The binder in this study covered a patch of hemerythrin made of two helical stretches and a neighboring glycine-rich loop. The surface mixed nonpolar side chains, including proline, valine and methionine, with a tyrosine and several polar and charged residues.

The target sequence was: MQPNEQDRPSAVLKAEHQVILRVLCVLDKLADRIEQGGEFPQKPLAQCVKFFRLFADACHHAKEEDLLFPVLESRGIPRDGGPIGVMLYEHQVARGLTRDMADALNAVGADAGAQSRFLRAARQYHELLTQHIFKEDNVLFNMGDRVLNPEDQSTMASRFCEVNCRVFEGKRREELSRIADDLESDCGDA

The starting design, a 65-residue minibinder, was: MRRRVRERNRRGAREVFEENGLDTDDDGFKKFIAELEMFNFGGREYTREQIEWYLRQFLELRRER

Structure prediction before any mutation:
């Protein structure tokens, strides 16, 4: 009788949030090491940024922006003056911060200010996305699950599969998700 | 400036809570305020209609528990 909980769009997105939070934790620990005088860990930071650009933005936020939020809005959760507008704005800010991190990484070694710019963007990104995920997991997705009917849920789950099957710069979603495992394994004390 | 808008929003939330027969001394009110402020992009003043909409969602979610 119970619908499959793992296939529910909110459950899929919440599971992805847990992977994103793991990489955010790694990012924060790497930033701490830099601030404590450690070498700038170019390679792991590049993997963090790749994960955020592709898994968190191109795949995860795309499902929210293109599939979830329009249906929530059609079911009465407001965009303007309500939570959907806030989430969309925060996605845009996060996207800009990811770009700032990528640009700073490319300038390390050639531009003396690049490490500082990376650190500022990384800290802002960590704080923004942590709060963003909390709002979605604990408030918005609960509101959403109350207003979405079974057909909304089923149709959206099918559409999520289409996005999940995309290739993101030559990598499938599962390969991108494995970046989190690799970062935690390789940066064990990070 | 931001402080004054927040105070007006909290006053509006209290009024809406009370108009719905709800106790503002309750932990529920503190949770409602936190939720309302969580989504307050830019520190803007909420309209009464917006506060009422958020209250309905808050109450409906808790009723299902």

Nothing here was measured in an experiment; both the structures and the effects on binding were computed. A script chose the swaps, and each mutant was built on and compared with the incumbent, the best design up to that point.

## Mutant 1: E35S

The prediction for E35S was weaker binding, so the starting design stayed. Glu35, in the binder's second helix, had rested against the target's Val139, and with serine the binder could not be placed reliably. Serine may have been too short to replace the carbon stem of glutamate.

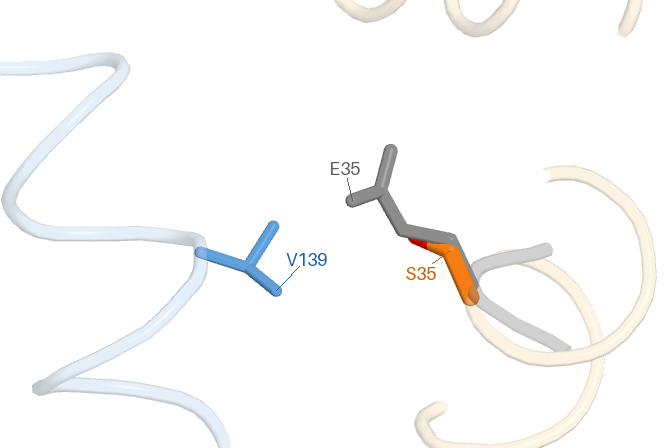
E35S is laid onto the earlier design's pose, with the old side chain gray, the new one orange and the target's Val139 blue. In every panel, a dashed line is a polar contact in that particular model; the text counts only contacts that most of the models share.

## Mutant 2: E52R

With E52R, the modelled binder underperformed the incumbent and was dropped. Glu52, in the binder's third helix, had no lasting contact with the target, yet arginine left the binding arrangement uncertain. The swap reversed a charge, but the contacts did not explain the loss.

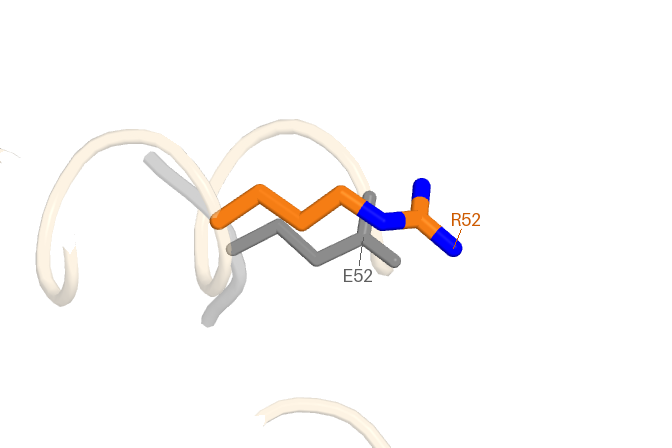
E52R is shown with no target residue near enough to draw.

## Mutant 3: E64R

E64R was predicted to bind less favorably than the incumbent and was discarded. Glu64, in the binder's tail, had lain against the target's Arg146. The mutant had no dependable placement, perhaps because it brought two positive charges together.

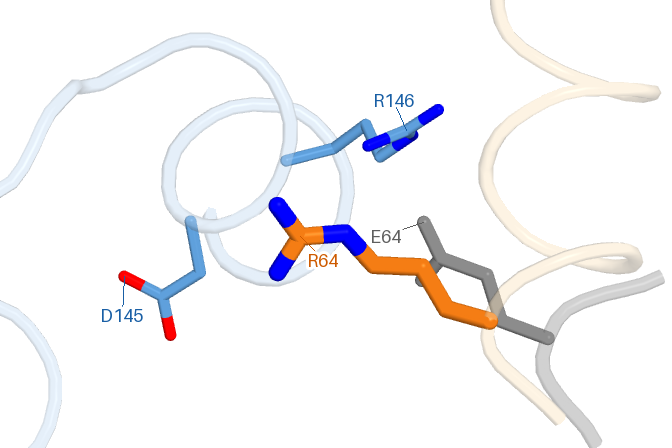
E64R appears beside the target's Asp145 and Arg146.

## Mutant 4: F41I

F41I was computed as likely to bind more tightly and became the incumbent. In the loop between the binder's second and third helices, isoleucine touched the same target residues as phenylalanine had, Val86 and Tyr89. The contacts alone did not explain the gain, though a more compact side chain may have fitted more easily.

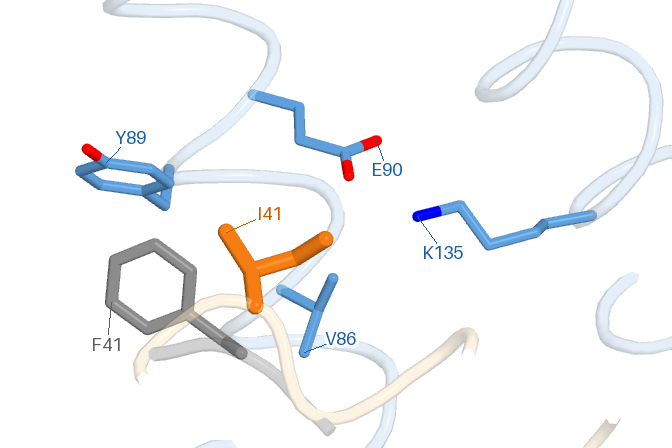
F41I is shown with the target's Val86, Tyr89, Glu90 and Lys135.

## Mutant 5: Y54A

Y54A made predicted binding much weaker and was rejected. Tyr54, in the binder's third helix, had leaned on the target's Pro83, and alanine gave no convincing complex. Aromatic rings pack well against proline, and a lone methyl group probably left that surface uncovered.

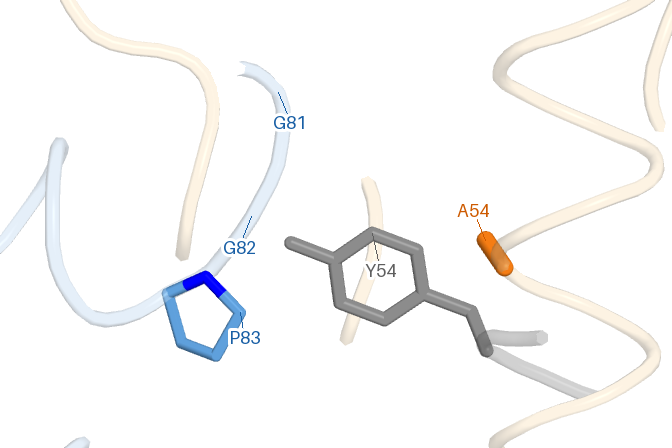
Y54A appears with the target's Gly81, Gly82 and Pro83.

## Mutant 6: E64L

When E64L was assessed, the modelled binder performed about like the incumbent, which stayed. The binder's Glu64 had both touched the target's Arg146 and formed a salt bridge with it. Leucine kept only the packing, suggesting that the charge pair was dispensable at this end of the chain.

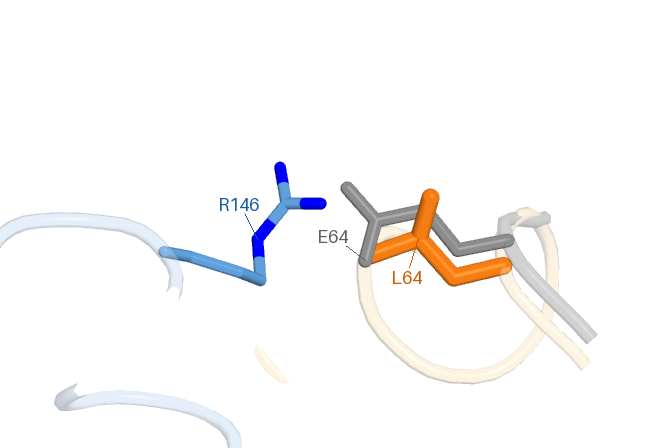
E64L is shown next to the target's Arg146.

## Mutant 7: F39Q

The F39Q mutant was predicted to bind far less favorably than the incumbent and was set aside. From the binder's second helix, Phe39 had nestled among the target's Pro83, Val86, Met87, Lys135 and Val139, spanning both helical stretches. With glutamine, no reliable arrangement emerged. A polar amide was presumably a poor substitute for a flat ring in this largely greasy pocket.

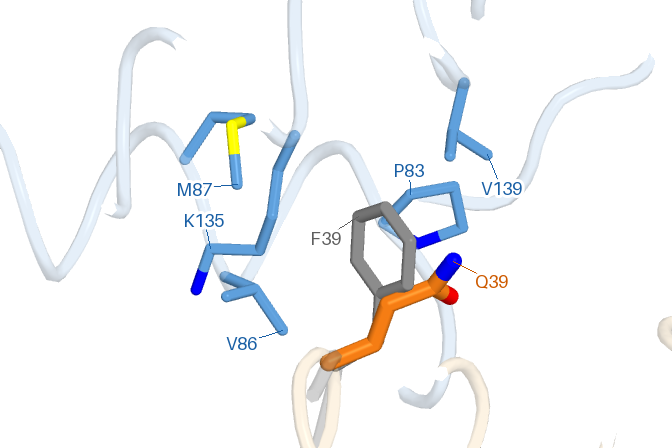
F39Q is laid onto the earlier design's pose, among the target's Pro83, Val86, Met87, Lys135 and Val139.

## Mutant 8: G42R

G42R came out as likely tighter in the prediction and took over as the incumbent. Gly42, in the binder's connecting loop, had made no consistent contact, whereas arginine reached the target's Tyr89. Arginine's long stem and flat, charged tip both suit aromatic rings, so this added contact plausibly supplied the gain.

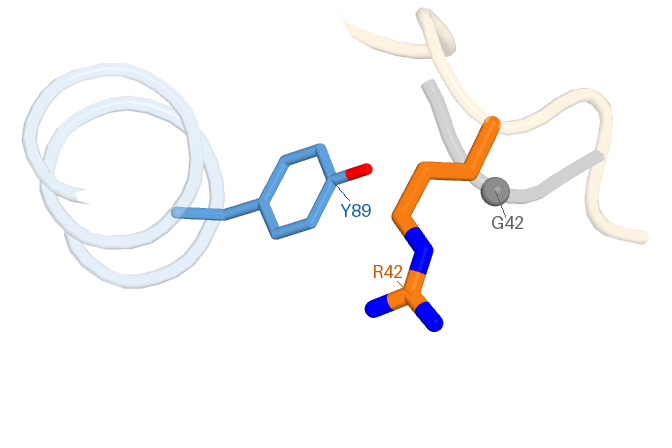
G42R appears alongside the target's Tyr89.

## Mutant 9: M38R

The prediction for M38R was much weaker binding, and the swap was dropped. Met38, in the binder's second helix, had pressed against the target's Phe134 and Lys135, with a backbone hydrogen bond to the latter. Arginine left the binder's position unresolved, possibly because it crowded a large positive group against that lysine.

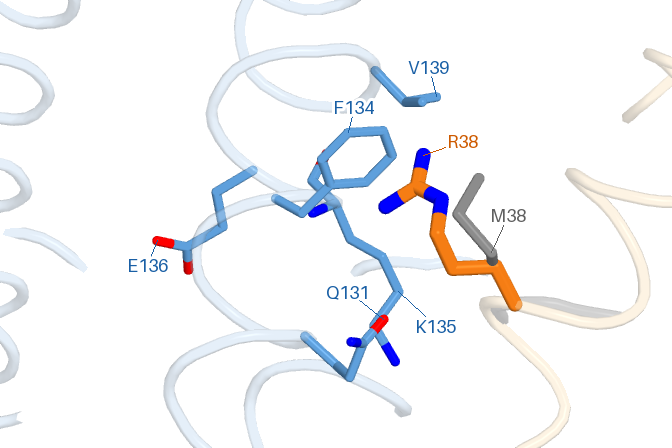
M38R is laid onto the earlier design's pose, near the target's Gln131, Phe134, Lys135, Glu136 and Val139.

## Mutant 10: I41K

With I41K, the modelled binder fell far short of the incumbent and was discarded. The binder's Ile41 had by then sat against the target's Tyr89 and Glu90, and lysine yielded no trustworthy complex. Although Glu90 offered an opposite charge, the target's Lys135 was also nearby and may have disfavored a long, positive side chain.

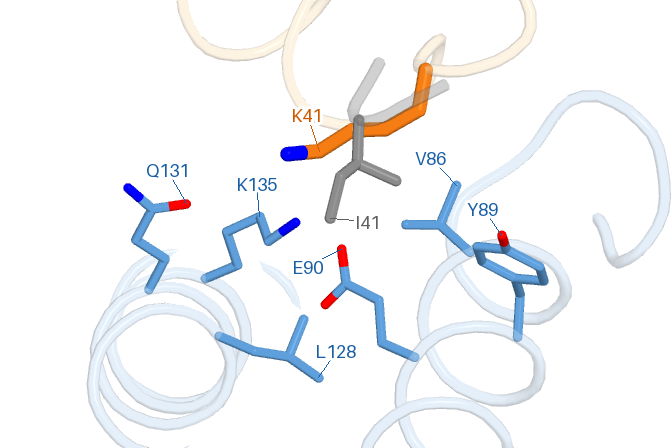
I41K is shown with target residues including Val86, Tyr89, Glu90 and Lys135.

## Mutant 11: Q57K

Q57K was computed to bind far less favorably than the incumbent and was not kept. Gln57, in the binder's third helix, had touched the target's Met143 and hydrogen-bonded to its Arg146. Lysine retained the packing but lost that bond, and a new backbone hydrogen bond between the binder's Glu60 and the target's Arg146 did not compensate. Repulsion between lysine and arginine was a plausible cause.

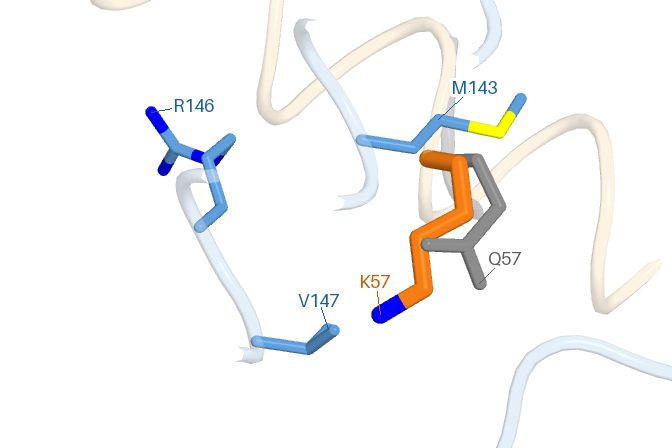
Q57K appears with the target's Met143, Arg146 and Val147.

## Mutant 12: E60Y

E60Y was predicted to bind far more loosely, so the incumbent held. Glu60, in the binder's third helix, had only grazed the target's Arg146, yet tyrosine left no clear binding arrangement. So slight a contact did not explain so large a loss, though removing a negative charge near the arginine may have contributed.

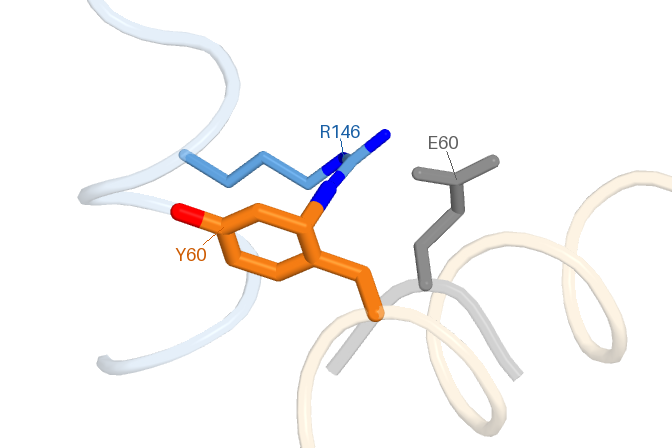
E60Y is shown near the target's Arg146.

## Mutant 13: E35F, R42I, Y54A and E64D

Together, E35F, R42I, Y54A and E64D made predicted binding much weaker, and none was carried forward. The binder's Glu35 had met the target's Val139, while Arg42 had met its Tyr89, Tyr54 its Gly82 and Pro83, and Glu64 its Arg146. The mutant could not be positioned with confidence. Y54A had been very damaging alone and was an obvious suspect, but the four effects could not be separated.

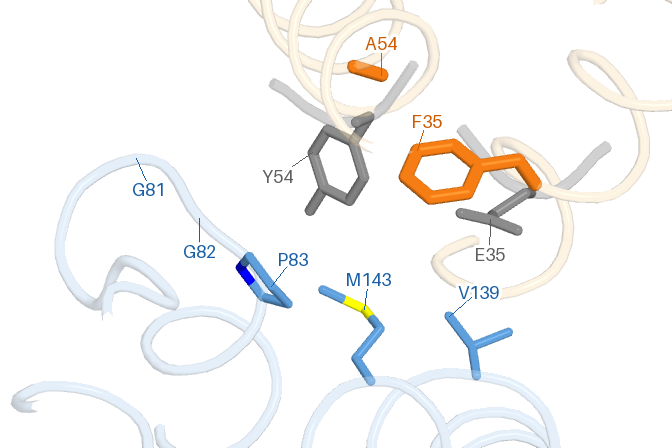
E35F and Y54A appear with the target's Gly81, Gly82, Pro83, Val139 and Met143.

## Mutant 14: M38Y

When M38Y was assessed, the modelled binder badly underperformed the incumbent and was rejected. The binder's Met38 had contacted the target's Phe134 and Lys135, but tyrosine produced no dependable complex. Since a neutral ring fared poorly here, as arginine had, limited room seemed a likelier explanation than charge alone.

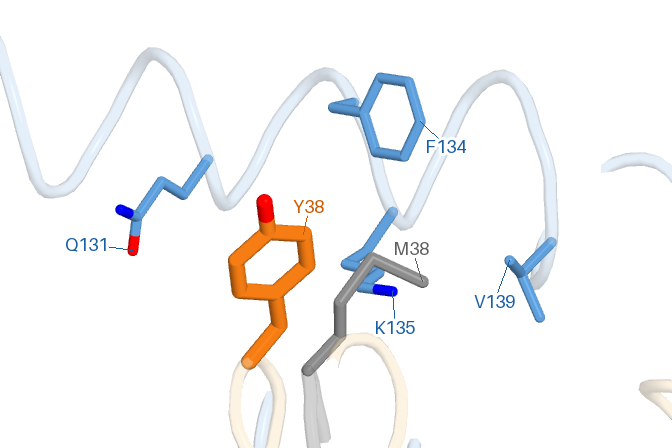
M38Y is shown with the target's Gln131, Phe134, Lys135 and Val139.

## Mutant 15: L61F

L61F was expected, from the modelled complex, to bind far less favorably than the incumbent, so leucine stayed. Leu61, late in the binder's third helix, had fitted against the target's Asn142, Met143 and Arg146, while phenylalanine touched only Asn142. Both side chains were hydrophobic, which suggested that the rigid ring was a poorer match in shape.

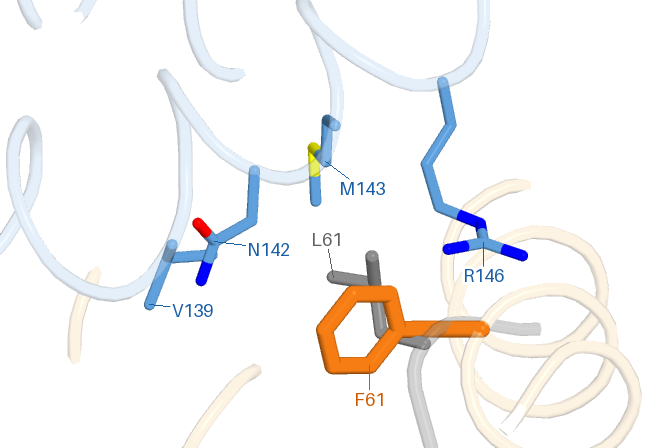
L61F appears with the target's Val139, Asn142, Met143 and Arg146.

## Mutant 16: Y54W

Y54W was computed as likely to bind more tightly and became the incumbent. The binder's Trp54 kept tyrosine's contacts with the target's Gly82 and Pro83, reached its Met143 and hydrogen-bonded to the backbone of its Gly81. Tryptophan's broader ring system and its NH donor probably suited this spot, where glycines left the target's backbone accessible.

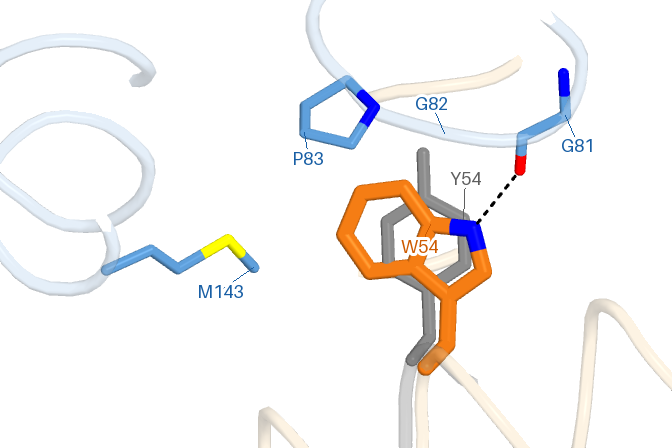
Y54W is shown with the target's Gly81, Gly82, Pro83 and Met143.

## Mutant 17: I41N

I41N made little difference to predicted binding, and the incumbent remained. The binder's Ile41 had rested on the target's Tyr89 and Glu90, whereas asparagine hydrogen-bonded to Glu90. The binder's Arg44 also gained a salt bridge with the target's Asp80. These polar interactions may have roughly repaid the lost packing.

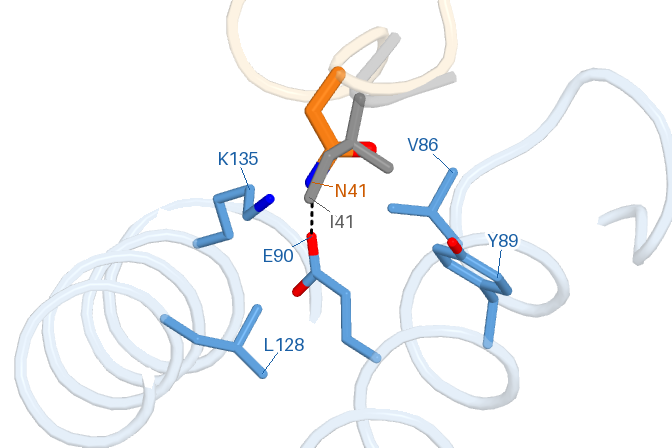
I41N appears with target residues including Val86, Tyr89 and Glu90.

## Mutant 18: D27E, M38A, I41P and E49A

With D27E, M38A, I41P and E49A, the modelled binder outperformed the incumbent, and all four swaps were kept. The binder's Ala38 gave up the target's Phe134 but retained the packing and backbone hydrogen bond with its Lys135. In the binder's loop, Pro41 lay against the target's Val86 and Tyr89 instead of Tyr89 and Glu90. Binder positions 27 and 49, in the second and third helices, had no stable target contact before or after.

Alanine may have eased crowding and proline may have stiffened the loop, but no single swap could be credited.

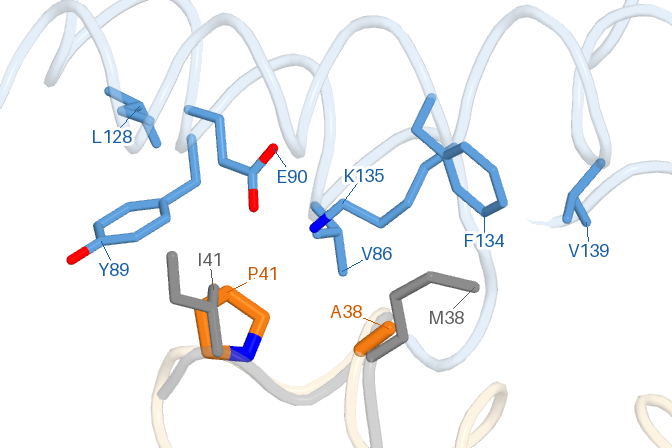
I41P and M38A are shown with target residues including Val86, Tyr89, Glu90, Phe134 and Lys135.

## The resulting design

Mutant 18 was the best design overall, with a confidently modelled interface and far better predicted binding than the start. It differed from the start by D27E, M38A, F41P, G42R, E49A and Y54W.

Its sequence was: MRRRVRERNRRGAREVFEENGLDTDDEGFKKFIAELEAFNPRGREYTRAQIEWWLRQFLELRRER

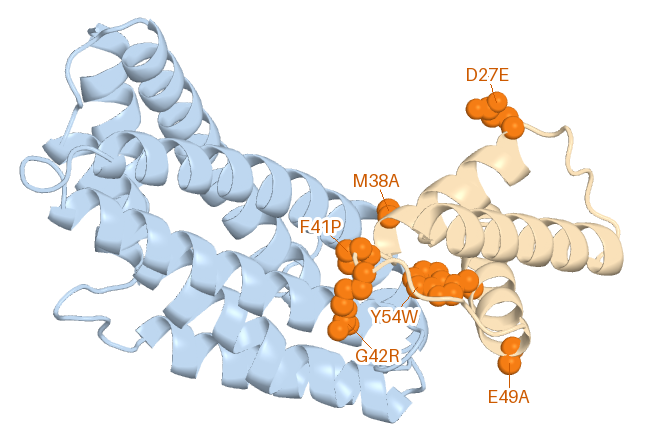
The whole complex shows the target in pale blue and the binder in pale orange, with side chains that differ from the start as orange spheres.

## What the target wanted

The predictions favored an aromatic center, with the binder's Phe39 in the pocket between the target's helices and Trp54 over the target's Gly82 and Pro83. Glutamine at the first position or alanine at the second was very costly. The binder's Trp53 covered the target's Ile77, Pro78, Pro83 and Met143, although no swap tested its importance.

Around that center, the predictions preferred modest side chains: isoleucine, asparagine or, in combination with other swaps, proline at binder position 41; methionine or, also in combination, alanine at 38; and leucine at 61. Longer reach appeared useful for the binder's Glu35 against the target's Val139, and for its Arg42 against the target's Tyr89.

The predictions argued against arginine or tyrosine at binder position 38, lysine at 41, arginine at 52, tyrosine at 60 and phenylalanine at 61. Near the target's Arg146 they disfavored added positive charge, preferring a binder with glutamine at 57, glutamate at 60 and either glutamate or leucine at 64.